The target was a bacterial MoaD/ThiS family protein.

Target sequence: MSRNGVTLKFYGPWQRAAGVEELFMPQDGVTTVRCLLKKLEARCGEEFSSHGEGLVCLYDSEKGPRALDLDEEILPGSTILFLGIVESG

Starting nanobody, numbered sequentially along the chain: EVQVVESGGGLVQPGGSLRLSCAASGFSPGDIMVVMAWYRQAPGNQHERVAIIFIGGTATYRDSVKGRFTISRDNAKNTGYLQMNSLKSEDTAVYYCATVWQLGGSPDKFASYWGQGTQVTVSS

The two are predicted to dock like this:
């Protein structure tokens, strides 16, 4: 059960805010983007979400990334992409 | 090498129309633009997302432009567009095309690129 959590990959402004390229976040079941963002704010600071002008996607190896709604269920074992679209400047 | 360039900005009167283009070049054949978005910034304001379109064609819009702006993309040309109708003075800003790419067919390599912007001025 090495899939008791989600893998988060950070790109662009998200990567700078997170301080890492990748983070495994343990979960005891399903989660949501809303829950992940709260945990990331606690870890990285309240301004983490100010870089959230980008996009949060579920990775699908066949169809590529697709957008996630804030409250859509995310299964353990999922890979979530935090894609940076605009660099702050 | 890799470039994203906006064009189509200009001066128009309120109620007018403009069509912005976002042309990407210098990418390898295996690179896929998975997201294209338009952002804008007026003097003294933060960047705000105007519209975003995914490779599958799903698009979303900022509430203040819904019904007036249409985002589209031509995946074969790696080009995106923003059709802006019924322009208002509050639409005055520099408009930026922002793109996200999946590189080399790799499932875990993504990069983002954006251009230098194109000025849109809505003034009587």
């Amino acid at each position: 059960m090495s899939r008791n959590g989600v893998t988060l990959k950070f790109y662009g402004p998200w990567q700078r805010a997170a301080g890492v390229e990748e983070l495994f976040m343990p979960q005891d079941g399903v989660t949501t983007v809303r829950c992940l963002l709260k945990k990331l704010e606690a870890r990285c600071g309240e301004e983490f979400s100010s870089h959230g002008e980008g996009l949060v996607c579920l990775y699908d190896s066949e169809k590529g990334p697709r957008a996630l709604d804030l409250d859509e269920e995310i299964l353990p074992g999922s890979t979530i992409l935090f894609l940076g679209i605009v660099e702050s400047g | 090498e890799v470039q994203v360039v906006e064009s189509g900005g200009g001066l128009v009167q309120p109620g007018g129309s403009l069509r912005l283009s976002c042309a990407a070049s210098g990418f390898s054949p295996g690179d896929i633009m998975v997201v294209m978005a338009w952002y804008r910034q007026a003097p003294g304001n933060q960047h705000e997302r105007v519209a975003i379109i995914f490779i599958g064609g799903t698009a979303t819009y900022r509430d203040s432009v819904k019904g007036r702006f249409t985002i589209s993309r031509d995946n074969a040309k790696n080009t995106g567009y923003l059709q802006m109708n019924s322009l208002k003075s509050e639409d005055t800003a520099v408009y930026y095309c922002a793109t996200v790419w999946q590189l080399g067919g790799s499932p875990d390599k993504f990069a983002s690129y954006w251009g230098q912007g194109t000025q849109v001025t809505v003034s009587s």

All structures described here, and all gains, losses and ties, were computed rather than measured.

## Step 1: positions 102 and 107

The binder's CDR3 received two replacements, Q to L at position 102 and P to W at position 107. The starting design had no reliable placement on the target, so the original contacts were unknown. The variant underperformed in silico. It could not be placed either, leaving no structural explanation.

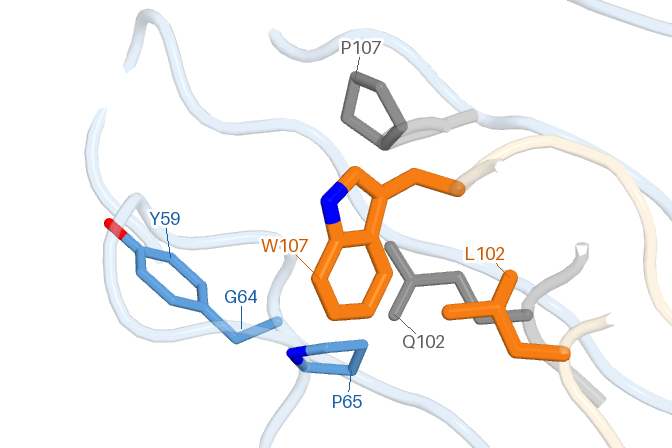
Q to L at position 102 and P to W at position 107, with old side chains gray, new ones orange, and target Y59, G64 and P65 blue. Each close-up shows one of several predicted models, with close polar atoms joined by dashes; the description keeps to bonds found in a majority of the models.

## Step 2: position 107

The starting design next received P to I at position 107 alone. Predicted binding was stronger, and this variant became the parent sequence. I107 lay against target K9 and Y59, and its backbone hydrogen-bonded to target Y11. Isoleucine probably offered both a well-shaped hydrophobic side chain and the backbone NH that proline lacks.

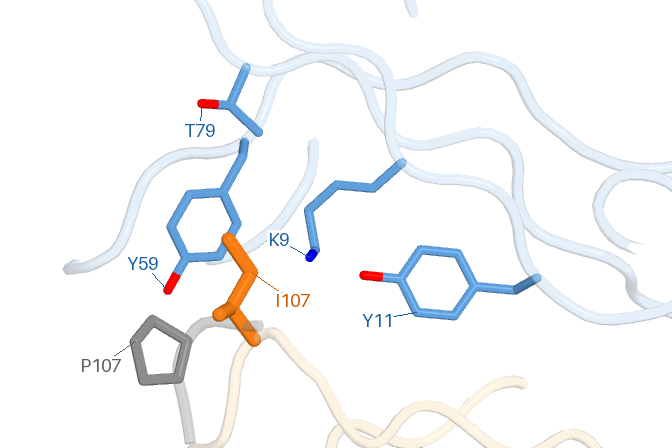
P to I at position 107, with target K9, Y11, Y59 and T79.

## Step 3: position 98

A to M at position 98 enlarged a CDR3 residue that only grazed target I85 and V86. Computed binding went down sharply. No dependable pose remained, perhaps because there was too little room for methionine.

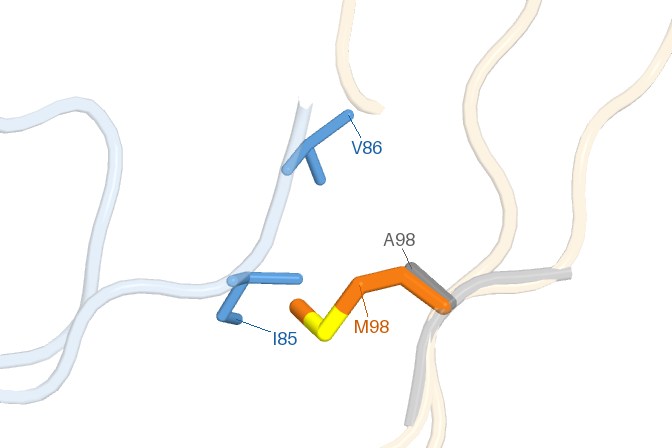
A to M at position 98, overlaid on the parent's pose beside target I85 and V86.

## Step 4: positions 107 and 110

I to P at position 107 was paired with F to V at position 110. I107 had contacted target K9, Y11 and Y59, while F110, also in CDR3, had rested on target Y11, P65, L81 and L83. The modelled interface deteriorated severely, and the binder lost its defined placement. Removing either the backbone NH or the aromatic ring could have been responsible.

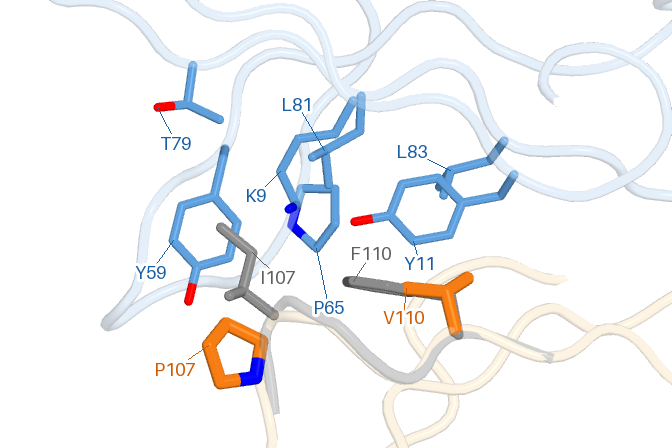
I to P at position 107 and F to V at position 110, overlaid on the parent's pose near target K9, Y11, Y59, L81 and L83.

## Step 5: positions 100 and 110

V to G at position 100 accompanied F to V at position 110. In CDR3, V100 had touched target I85, and F110 the patch around target L81. Predicted binding was much weaker, with no convincing pose. Shrinking both side chains probably removed too much hydrophobic surface, though their effects could not be separated.

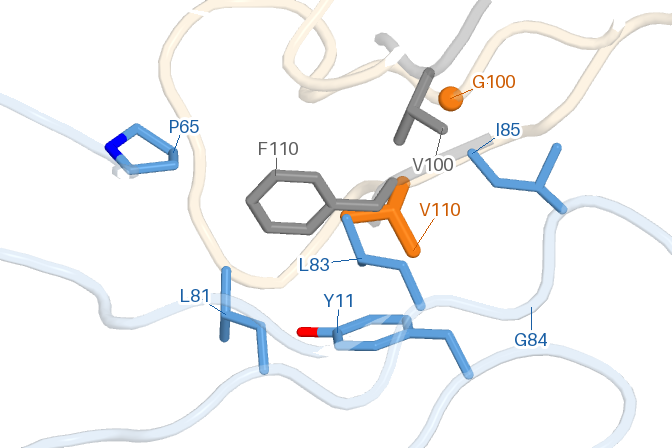
V to G at position 100 and F to V at position 110, with target Y11, L81, L83 and I85.

## Step 6: positions 56 and 58

G to Q at position 56 and T to S at position 58 altered CDR2 residues that had no lasting contact with the target. The pair outperformed the parent sequence in silico and was kept. Q56 reached target K63, G64 and R66 and hydrogen-bonded to the G64 backbone, while S58 remained unengaged. Binder I55 gained contact with target G64, and binder A98 and W114 with target I85, although F54 left target L55 and F110 left target P65. Glutamine's long polar side chain plausibly suited this loop, but neither replacement was tested alone.

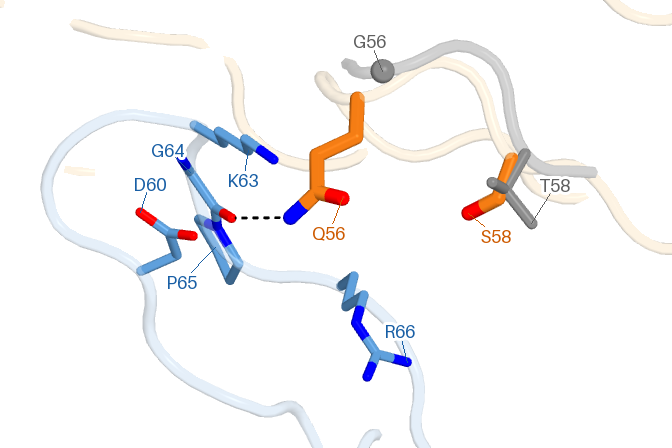
G to Q at position 56 and T to S at position 58, with target K63, G64, P65 and R66.

## Step 7: positions 100 and 110

This step combined V to I at position 100 with F to L at position 110. V100 had met target I85, and F110 had covered target Y11, L81 and L83. Computed binding went down. I100 still met I85, but L110 reached only Y11, suggesting that leucine could not span the ring's hydrophobic patch. A cost from I100 could not be excluded.

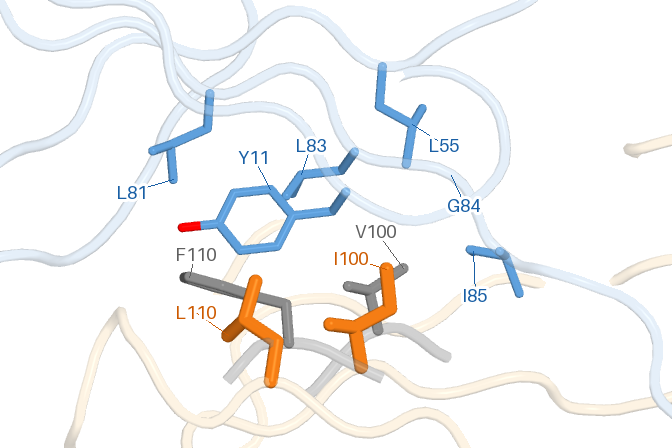
V to I at position 100 and F to L at position 110, with target Y11, L81, L83 and I85.

## Step 8: position 107

I to P at position 107 was made alone. The isoleucine had nestled against target K9, Y59 and L81, with its backbone bonded to target Y11. The replacement was predicted to diminish binding greatly. Proline merely brushed Y59, the hydrogen bond vanished and the pose shifted, consistent with a need for both the packing and the backbone bond.

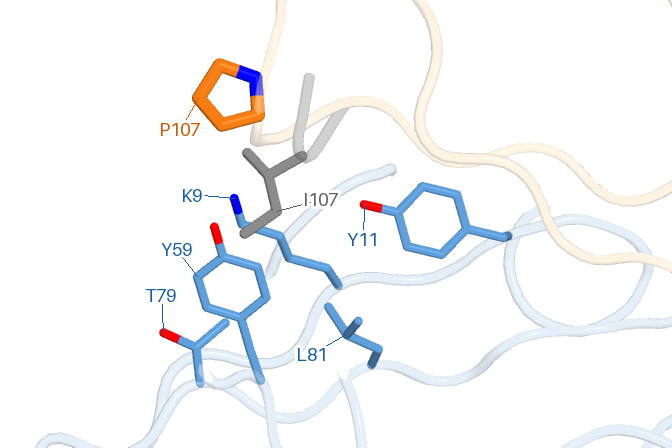
I to P at position 107, with target K9, Y11, Y59 and L81.

## Step 9: position 107

I to E at position 107 put a charge where isoleucine had contacted target K9, Y11, Y59 and L81. The variant underperformed in silico. Glutamate kept only Y59 and formed no salt bridge with K9, so this site appeared to favor nonpolar packing despite the nearby lysine.

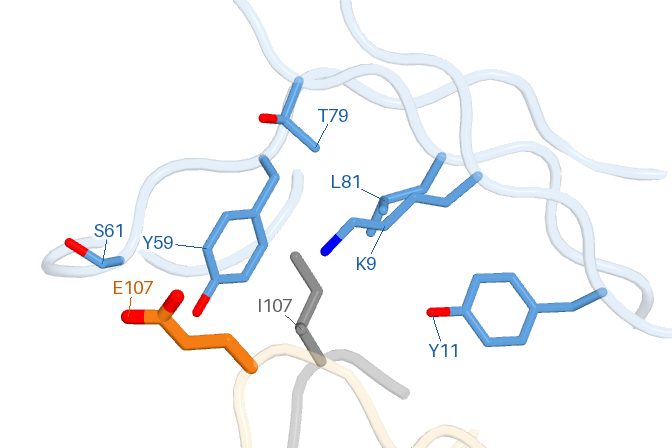
I to E at position 107, with target K9, Y11, Y59 and L81.

## Step 10: position 102

Q to W at position 102 replaced a residue in faint contact with target Y59. Predicted binding was weaker. W102 lay against target Y59, G64 and P65, but binder Y39 lost its hydrogen bond to target E53, and CDR2 lost some packing on target G64 and R66. The bulky ring may have unsettled more than it added.

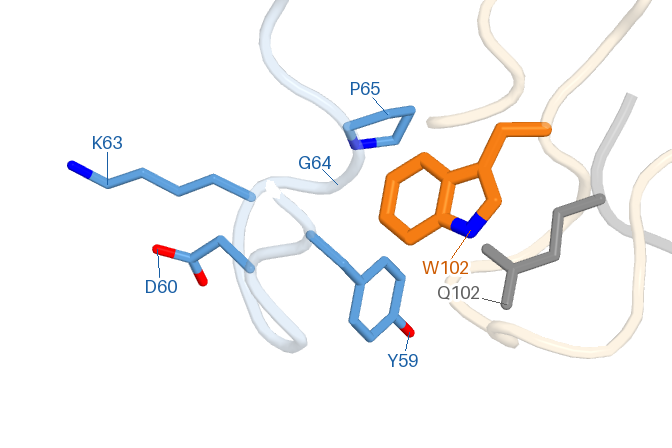
Q to W at position 102, with target Y59, G64 and P65.

## Step 11: positions 56 and 107

Q to Y at position 56 came with I to M at position 107. Q56 had held the target loop at K63, G64 and R66, and I107 the site around target Y59. Computed binding fell steeply, and no trustworthy pose emerged. Disturbing two anchors at once was a likely cause, with the share of each unknown.

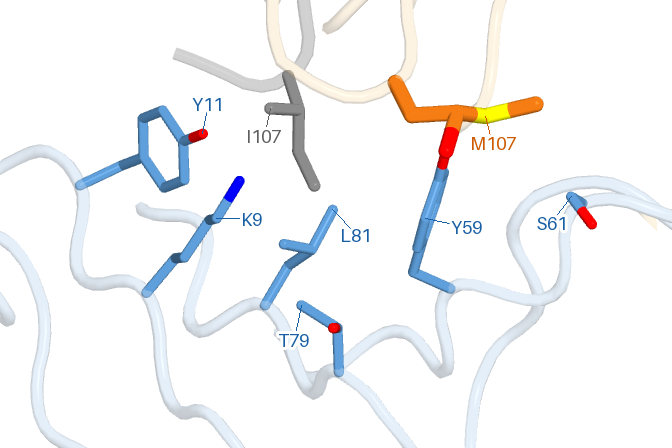
I to M at position 107, with target K9, Y11, Y59 and L81.

## Step 12: position 107

I to L at position 107 exchanged the residue touching target K9, Y59 and L81 for its isomer. The modelled interface deteriorated. Leucine kept those partners and the backbone bond to target Y11, so local contacts did not explain the result. Binder Y39 and W114 lost their hydrogen bonds to the target, hinting that different branching nudged the binder.

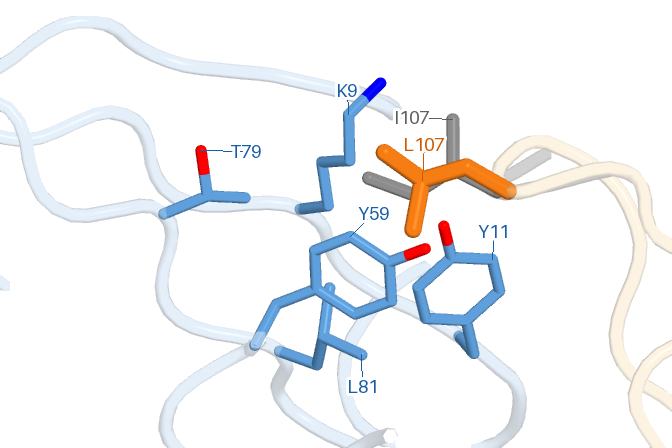
I to L at position 107, with target K9, Y11, Y59 and L81.

## Step 13: position 108

D to I at position 108 replaced a CDR3 aspartate that formed a salt bridge with target K9. This was predicted to diminish binding. I108 only skimmed target K9 and Y11, and binder Y39 lost its bond to target E53. A bulky hydrophobic group with little to bury against was probably a poor trade.

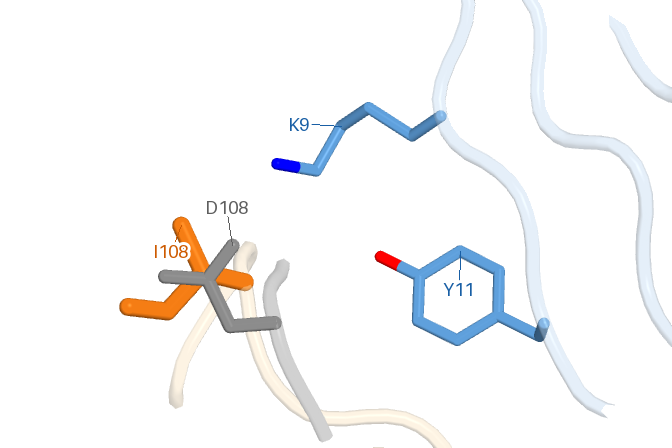
D to I at position 108, with target K9 and Y11.

## Step 14: position 54

F to W at position 54 enlarged a CDR2 ring that sat on target C57, R66 and A67. Computed binding went up, and the replacement entered the parent sequence. W54 kept these partners and added target L55 and P65, although binder Q56 stopped packing against target G64. The broader indole seemed to bridge the target's strand and loop more fully.

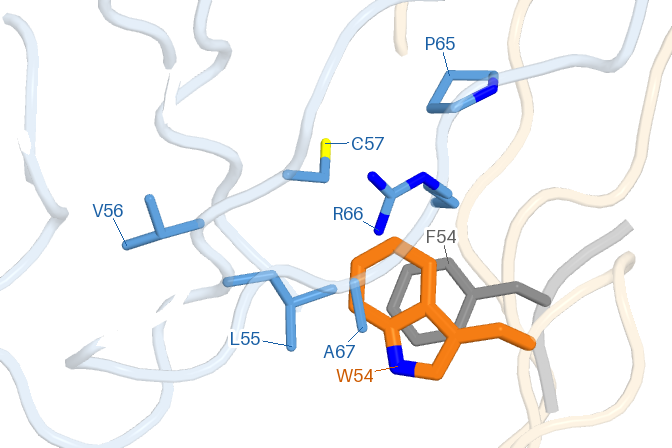
F to W at position 54, with target L55, C57, P65, R66 and A67.

## Step 15: positions 34 and 110

V to A at position 34, in CDR1, was combined with F to L at position 110. Both old residues touched target P65 in this parent, and F110 also covered target Y11, L81 and L83. The variant underperformed badly in silico and could not be placed reliably. Trimming two side chains around P65 may have hollowed out the interface.

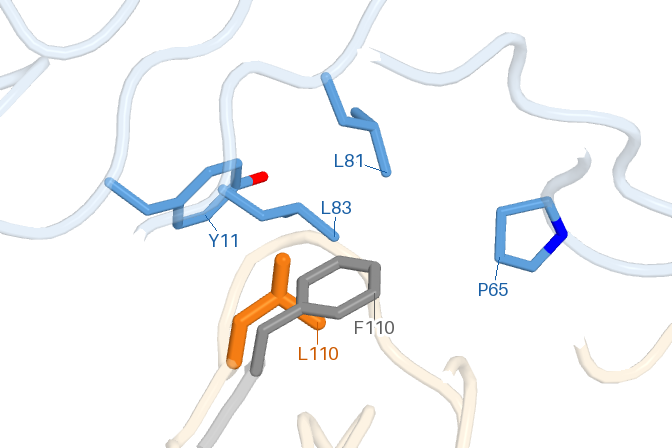
F to L at position 110, with target Y11, P65, L81 and L83.

## Step 16: positions 108 and 111

D to S at position 108 was made together with A to T at position 111. D108 had paired with target K9, while A111 had no persistent partner. Predicted binding was stronger, and both replacements were carried forward. S108 only grazed target Y11 and T111 made no stable contact, so the contacts did not explain the gain, and neither replacement could take sole credit. The salt bridge was evidently dispensable in this combination.

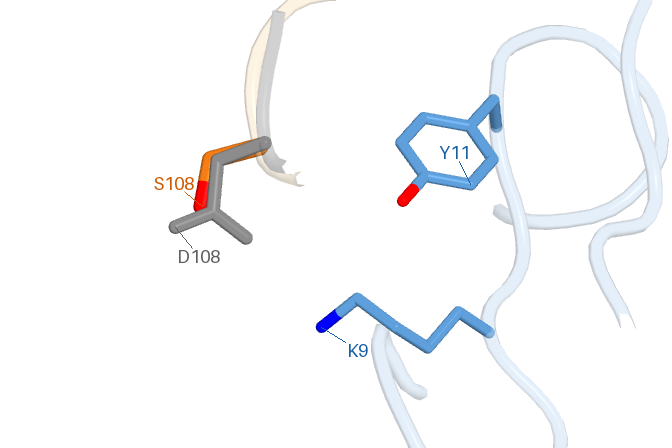
D to S at position 108, with target K9 and Y11.

## Step 17: position 106

S to T at position 106 added a methyl group to a CDR3 residue with no regular target contact. Computed binding was essentially unchanged, and the parent sequence kept serine. Threonine found no partner either, which probably explained the tie.

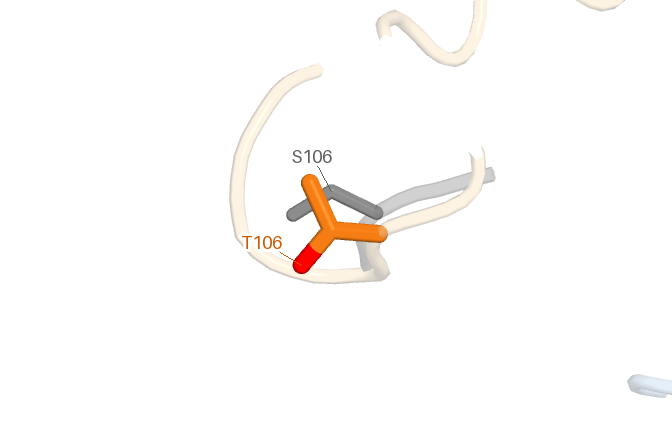
S to T at position 106, with no target residue near enough to draw.

## Step 18: positions 54 and 56

W to F at position 54 was paired with Q to D at position 56. W54 had spanned target L55, C57 and P65 through A67, while Q56 had engaged target K63, G64 and R66. The modelled interface deteriorated markedly. F54 retained only L55, C57 and A67, and D56 scarcely reached R66 and A67, losing the bond to G64. Together, the smaller side chains probably loosened the hold on this target loop.

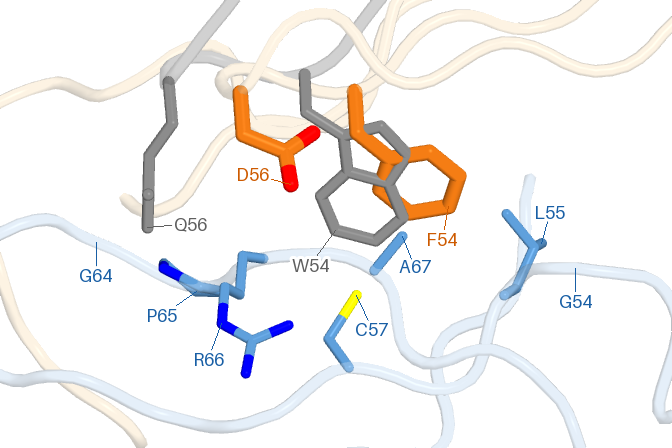
W to F at position 54 and Q to D at position 56, with target L55, C57, G64, P65, R66 and A67.

## The resulting design

The best design came from step 16: EVQVVESGGGLVQPGGSLRLSCAASGFSPGDIMVVMAWYRQAPGNQHERVAIIWIQGSATYRDSVKGRFTISRDNAKNTGYLQMNSLKSEDTAVYYCATVWQLGGSISKFTSYWGQGTQVTVSS

It differed from the start by carrying W54, Q56, S58, I107, S108 and T111. Its predicted binding was far stronger, although confidence in the modelled interface was only moderate.

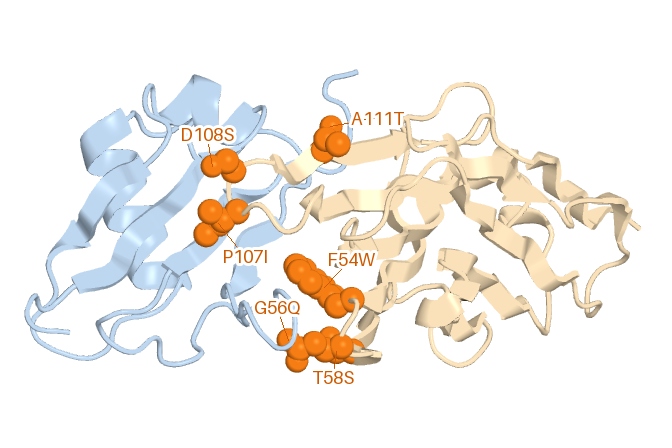
The final complex, with the target pale blue, the binder pale orange and side chains that differ from the start as orange spheres.

## What the predictions favored

In CDR3, the predictions favored isoleucine at position 107, packed against target K9, Y59 and L81 with its backbone bonded to Y11, and phenylalanine at position 110 over target Y11, P65, L81 and L83. In CDR2, they favored a broad aromatic at position 54 and, less certainly, a long neutral polar residue at position 56 reaching the target's G64 backbone. Compact hydrophobic residues supported these anchors: binder V34 on target P65, V35 and I52 on target L55, and A98 and V100 on target I85. Framework Y39 and W114 added hydrogen bonds to target E53 and I85.

The predictions argued against proline, glutamate and even leucine at binder position 107, methionine at 98, tryptophan at 102 and isoleucine at 108. Every variant that shrank F110 or replaced Q56 also underperformed in silico, though each carried a second replacement.